The starting design is a 124-residue nanobody that sits against an acyl carrier protein from Actinomycetes, covering a loop near the target's N-terminus and the helices beside it.

Target sequence: MTIETPTGDSFVDQVSFTIDDLRNLLRDAVGVEDGVDLDGRIEDVPFGDLGYDSLALIEMASHLKRTSGIVIPDDAAAELSSPRAAVEIINAHLADRDRSE

Starting binder: QVQLVESGGGLVQAGGSLRLSCAASRRPDDIADMAWFRQAPGKEREFVAKIRWDFGSTTYGDSVKGRFTISRDKGKNTVYLQMDSLKPEDTAVYYCAARTWSSSRGGESGFDYWGQGTQVTVSS

Structure prediction before any mutation:
Amino acid sequence: MTIETPTGDSFVDQVSFTIDDLRNLLRDAVGVEDGVDLDGRIEDVPFGDLGYDSLALIEMASHLKRTSGIVIPDDAAAELSSPRAAVEIINAHLADRDRSE
Amino acid sequence: QVQLVESGGGLVQAGGSLRLSCAASRRPDDIADMAWFRQAPGKEREFVAKIRWDFGSTTYGDSVKGRFTISRDKGKNTVYLQMDSLKPEDTAVYYCAARTWSSSRGGESGFDYWGQGTQVTVSS
Repeated sequence: MTIETPTGDSFVDQVSFTIDDLRNLLRDAVGVEDGVDLDGRIEDVPFGDLGYDSLALIEMASHLKRTSGIVIPDDAAAELSSPRAAVEIINAHLADRDRSE
Repeated sequence: QVQLVESGGGLVQAGGSLRLSCAASRRPDDIADMAWFRQAPGKEREFVAKIRWDFGSTTYGDSVKGRFTISRDKGKNTVYLQMDSLKPEDTAVYYCAARTWSSSRGGESGFDYWGQGTQVTVSS
């Protein structure tokens, strides 16, 4: 019996929420303000500077729940200061998630 | 349960194109990713392409970047693999697979739903 060693094209990471997922979530849930390039370096730009106020972030969180079932707790939602913070918060709740189905 | 059915495989000459389809029988609300894997004779199954179901972002294996395109039609619960510039080394059984946001394992092991596969043969 010959055991083959895994090679480099294997899919190695567990499911996670990415900055590209956030870009598309924002486009789908809220839209994009004129002059803003979500494909640029947005990770550390405050959401307000990208054109997303608190109502927009509530809409984003609601859309995420409806489409993916991912819930951002209310106390964590206050910490959605930038795209990087949002991605980190979402992933923290995926890793610690309590999904009711 | 999600049931996956592939179609569109066949025989094609090198340099040609082929489009695979994978229809899901259910509308699962917790699917995170749909993916294509392939297994050539005598080789381990390898990752080809993945699409984030809800948000559309894509990831490709190095051997197919620039030649293959994964896409989806959410209304039809269907994922596609457009394969261009095919080479004999693309010959394999191609599998459609899905994983949910609740999946806790990495790699191929994180995919709980699999189709039965469709053969693609690229002649020189």

Residues are numbered sequentially along each chain, not by an antibody scheme. In the binder's CDR3 loop, W101 rests on a mostly hydrophobic patch formed by target V15, F17, S68, I70 and L94. In CDR2, R52 makes a salt bridge with target D21, and F55 lies alongside. Framework residues F37 and F47 meet target F11.

All structures and binding effects here are computed, and none has been tested experimentally. Each design modifies the baseline, the best design so far.

## Design 1: D30G

True or false: D30G would boost the binder's affinity.

Result: True, predicted affinity goes up. In CDR1, D30 only grazes the target's R99, and glycine only grazes target R97. Elsewhere, binder G107 gains a backbone hydrogen bond with target V12, while some packing on target F11 disappears. Glycine's flexibility may let the binder settle differently. D30G enters the baseline.

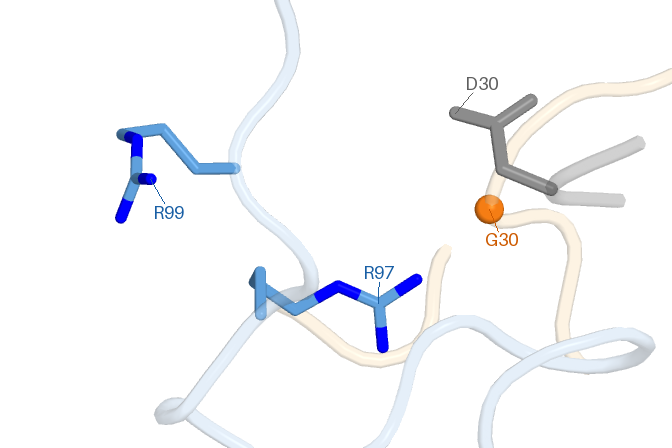
D30G near target R97 and R99, with the old side chain gray, the new residue orange and target residues blue. In every panel, a dashed line is a polar contact in that particular model; a bond that most other predictions lack is treated as absent in the text.

## Design 2: A32R

Is binding gained or reduced with A32R?

Result: Sharply reduced, in the prediction. This CDR1 alanine lightly touches target V15, and with arginine no reliable pose emerges. A long, charged side chain probably fits poorly beside that valine.

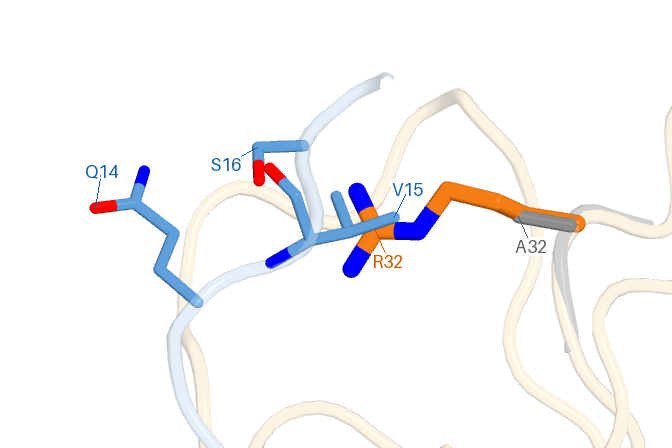
A32R laid onto the baseline pose, beside target Q14, V15 and S16.

## Design 3: S104L

Does S104L make the binder less effective?

Result: Yes, it is predicted to bind far less well. S104 in CDR3 makes a backbone hydrogen bond to target Q14, whereas leucine leans on target V15 in a shifted pose. Binder W101 loses V15, and binder R99 and G107 lose their hydrogen bonds to the target loop. The new hydrophobic contact seems to displace more valuable ones.

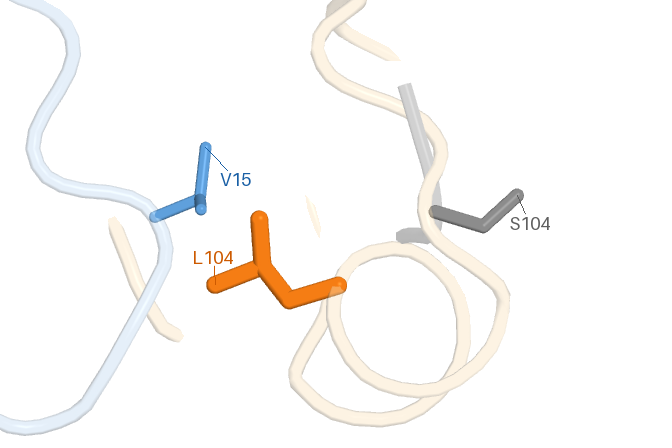
S104L beside target V15, with the old binder laid onto the new pose.

## Design 4: F55W/G56S

Any binding penalty from F55W/G56S?

Result: Yes, a predicted penalty. F55 lies against target F17, D21 and L25. Tryptophan gains a hydrogen bond to target D28 but leaves L25, and target D21 loses its packing with binder R52 and its hydrogen bond from binder S57. The larger ring may unsettle CDR2, though G56S could also alter the loop without steadily touching the target.

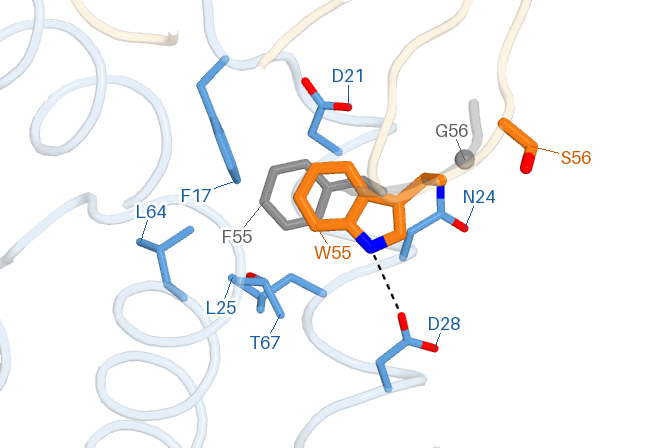
F55W/G56S with target residues including F17, D21, L25 and D28.

## Design 5: G30L/G106T

Does G30L/G106T weaken the interaction?

Result: Yes, the modeled interaction is much weaker. G30 skims target R97, and G106 in CDR3 skims target V12, D13 and Q14. The variant cannot be placed with confidence. Replacing glycine adds bulk and restricts the backbone, but the two changes' effects cannot be separated here.

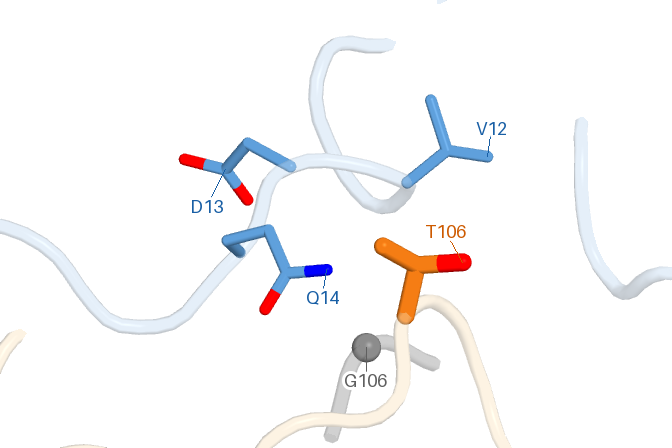
G106T beside target V12, D13 and Q14.

## Design 6: F55V/S109N

True or false: F55V/S109N would raise affinity.

Result: False; predicted affinity falls steeply, and the pose becomes uncertain. Valine is probably too short to cover target F17, D21 and L25 as the ring does. S109 in CDR3 has no lasting target contact, though its change may also matter.

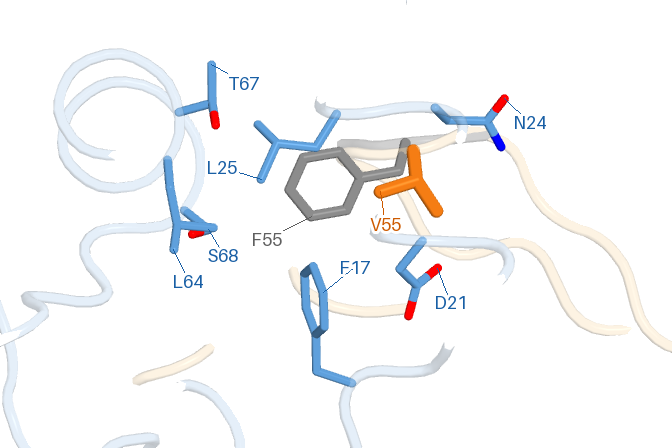
F55V laid onto the baseline pose, near target F17, D21, N24 and L25.

## Design 7: D33L/R99M

Is binding gained or reduced with D33L/R99M?

Result: Predicted binding is greatly reduced. Binder R99, in CDR3, hydrogen-bonds to the backbone of target D13 and rests on target V15, which D33 in CDR1 brushes. The variant has no dependable pose. Methionine cannot donate arginine's hydrogen bond, a plausible cost, although D33L may share the blame.

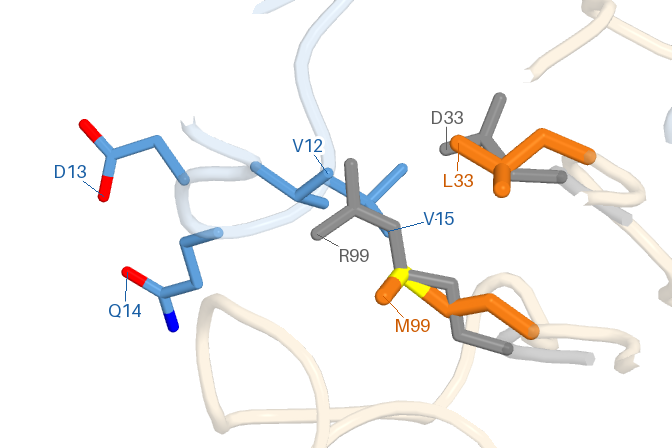
D33L/R99M beside target V12, D13, Q14 and V15.

## Design 8: R99K/S104I/G107R

Does R99K/S104I/G107R leave the binder less effective?

Result: Yes, far less effective in the model. These CDR3 positions hydrogen-bond to target D13, Q14 and V12, respectively. Changing them together leaves no credible pose, perhaps because the close fit between the two loops is disrupted.

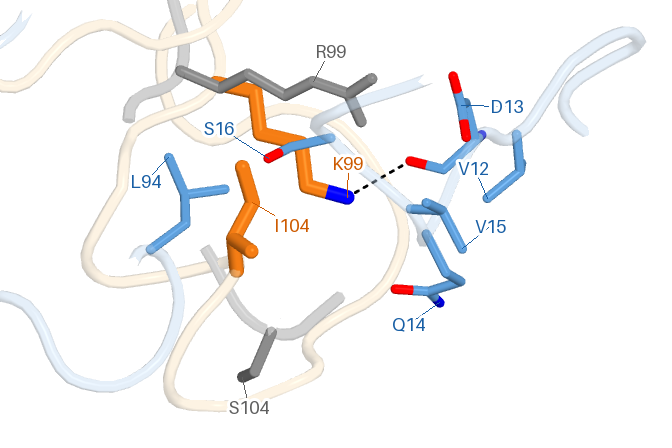
R99K and S104I with target V12 through S16 and L94.

## Design 9: D54E/F55Y

Any binding penalty from D54E/F55Y?

Result: None; it's a predicted bonus. Tyrosine keeps an aromatic ring on target D21 and L25, gives up target F17, and packs against target N24 in place of a backbone hydrogen bond. E54 keeps target T67 but leaves S68 and approaches the like-charged D28.

In the framework, D62 and S63 gain backbone hydrogen bonds to target D9, though binder E46 brings a like charge near it. Binder S57 loses its bond to target D21. These mixed contacts do not clearly explain the gain. Both changes join D30G in the baseline.

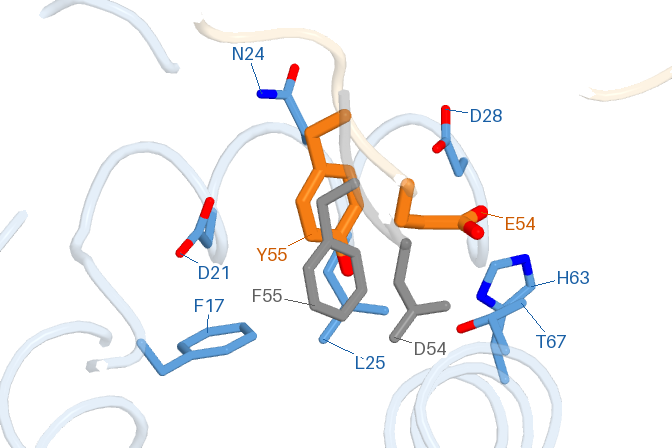
D54E/F55Y with target residues including D21, N24, L25, D28 and T67.

## Design 10: E54F/W101Y/S104R

Does E54F/W101Y/S104R weaken the interaction?

Result: Yes, the predicted weakening is large. F54 meets target H63 and T67, and R104 hydrogen-bonds to target Q14 and A95. However, Y101 loses tryptophan's contact with target F17 and its hydrogen bond to target S68, and the framework bonds to target D9 vanish. New peripheral contacts may not compensate for a smaller ring on the hydrophobic patch.

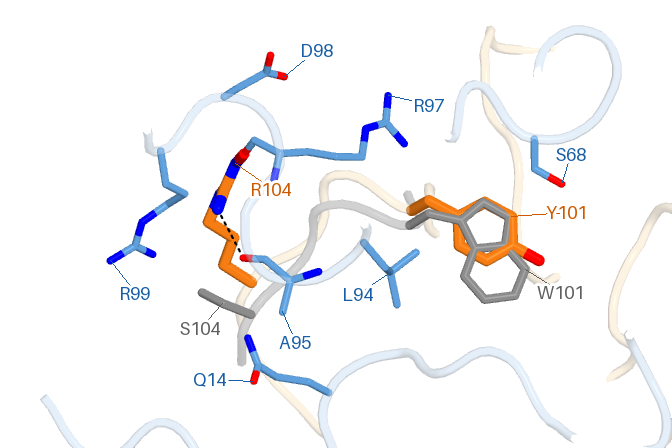
W101Y and S104R with target residues including Q14, S68, L94 and A95.

## Design 11: R52Y/E54L/S103Y

True or false: R52Y/E54L/S103Y would improve affinity.

Result: False; computed affinity drops sharply, with no trustworthy pose. Tyrosine cannot reproduce R52's salt bridge to target D21. That is a likely cost, but leucine beside target T67, or a ring where S103 grazes target V15, could contribute.

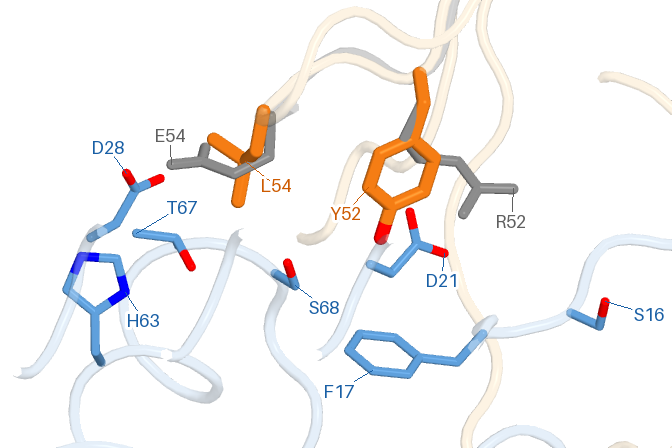
R52Y and E54L laid onto the baseline pose, near target S16, D21, D28 and T67.

## Design 12: E54V/T100Y/G107Y

Is binding gained or reduced with E54V/T100Y/G107Y?

Result: Reduced, according to the model. V54 keeps target T67 without the charge conflict, and position 100 still only brushes target V15. Y107 loses glycine's backbone bond with target V12, and the pose shifts, breaking the framework bonds to target D9. New contacts, including a salt bridge from binder R99 to target D13, apparently fail to cover those losses.

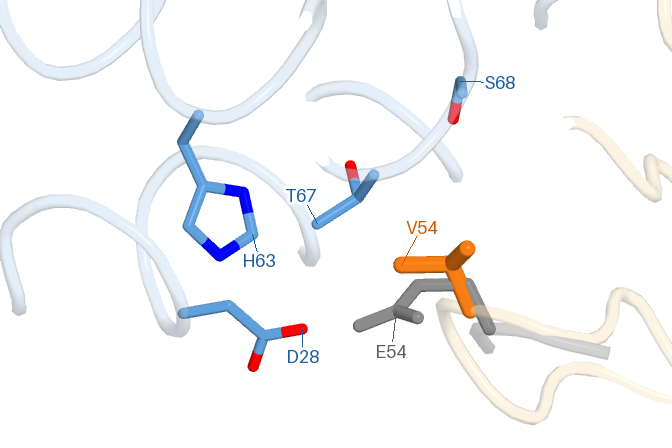
E54V beside target D28, H63, T67 and S68.

## Design 13: E54K/R105I

Does E54K/R105I make the binder less effective?

Result: Yes, expected binding is far poorer. Lysine might seem a better neighbor for target D28 than glutamate, and R105 in CDR3 hardly touches target Q14. Yet the variant finds no convincing pose, and the contacts do not explain why.

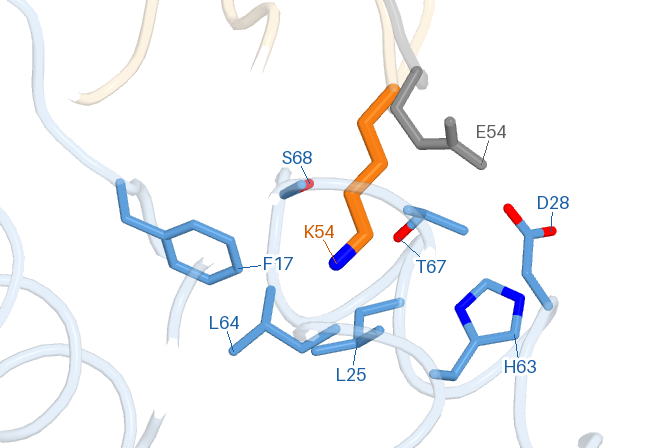
E54K laid onto the baseline pose, near target D28, H63, T67 and S68.

## Design 14: I31T/M34F/G106T

Any binding penalty from I31T/M34F/G106T?

Result: None; predicted binding improves. T106 nestles against target D13 and Q14, which glycine only skims, while the framework's bonds and charge conflict with target D9 both disappear. CDR1 positions 31 and 34 make no steady target contact before or after, but could help shape the binder.

G106T also appears in design 5, so the loss there may reflect G30L or the different background. All three changes enter the baseline.

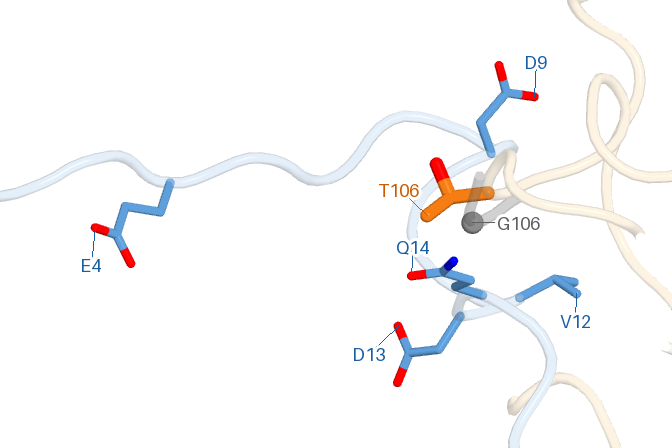
G106T with target E4, D9, V12, D13 and Q14.

## Design 15: R52F

Does R52F weaken the interaction?

Result: Yes, it is predicted to weaken it severely. R52 pairs with target D21 and hydrogen-bonds to the backbone of target S16. Phenylalanine can do neither, and no clear pose remains. This single change suggests that arginine's polar contacts anchor CDR2.

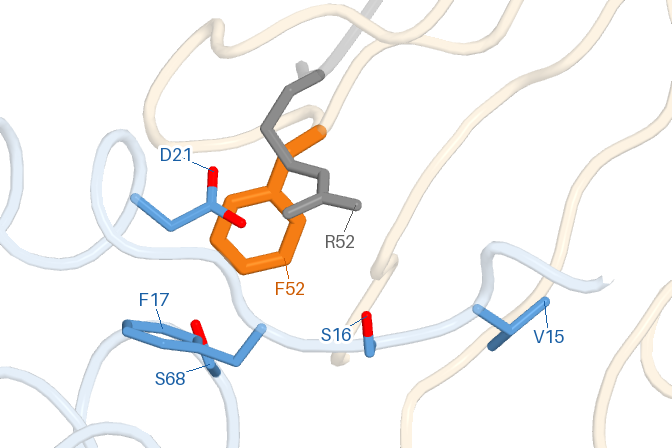
R52F with target V15, S16, F17, D21 and S68.

## Design 16: R52K/W101Y/G107Y

True or false: R52K/W101Y/G107Y would boost affinity.

Result: False; predicted affinity plunges, and the binder's placement is unresolved. Lysine retains the charge that suits target D21, but not arginine's hydrogen-bonding geometry. Y101 offers the hydrophobic patch a smaller ring, and Y107 adds bulk beside target V12. Any of these could hurt.

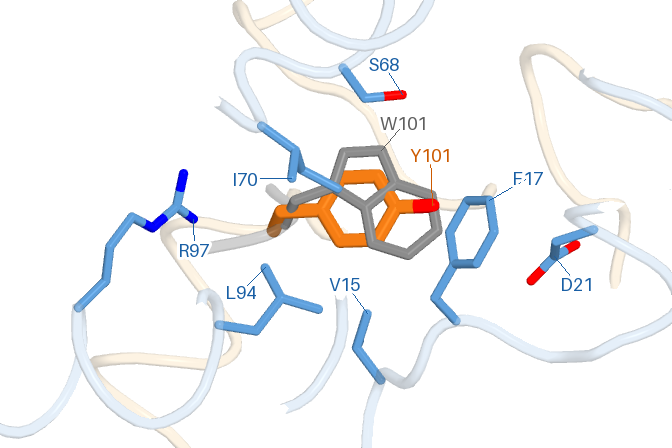
W101Y with target residues including V15, F17, S68, I70 and L94.

## What this target wants

The best design is design 14, which carries D30G/I31T/M34F/D54E/F55Y/G106T. It is predicted to bind far better than the start, with a confidently modeled interface.

Final binder: QVQLVESGGGLVQAGGSLRLSCAASRRPDGTADFAWFRQAPGKEREFVAKIRWEYGSTTYGDSVKGRFTISRDKGKNTVYLQMDSLKPEDTAVYYCAARTWSSSRTGESGFDYWGQGTQVTVSS

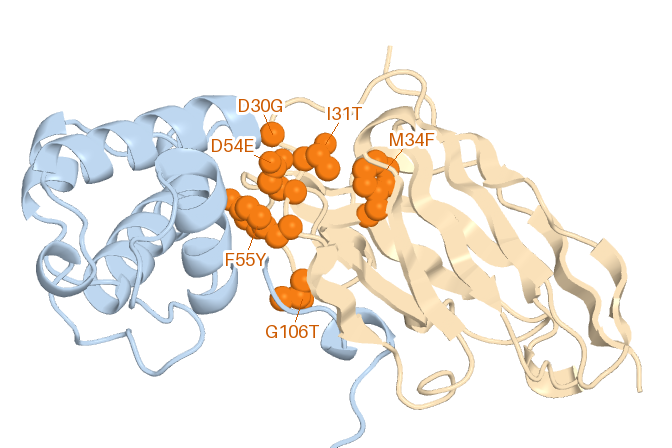
The final complex, with the target pale blue, the binder pale orange and side chains that differ from the start as orange spheres.

The predictions favor arginine at binder position 52 to hold target D21 and the S16 backbone, and tryptophan at 101 to span the patch around target V15, F17, I70 and L94. Position 55 appears to suit a single aromatic ring against target D21 and L25, with tyrosine favored when paired with E54.

Along target V12 to V15, they favor a close fit with hydrogen bonds from binder R99, S104 and G107, supported by packing from T106, F47 and F111. In CDR1, they favor glycine at 30, while T31 and F34 are supported only in combination with T106.

The clearest changes to avoid are A32R, R52F and S104L, each predicted to be very costly alone. Bulky residues at 107 and a smaller ring at 101 also look unfavorable, though they appear only in combinations. In these models, added contacts tend not to pay when they disturb the hold on the target's loop or hydrophobic patch.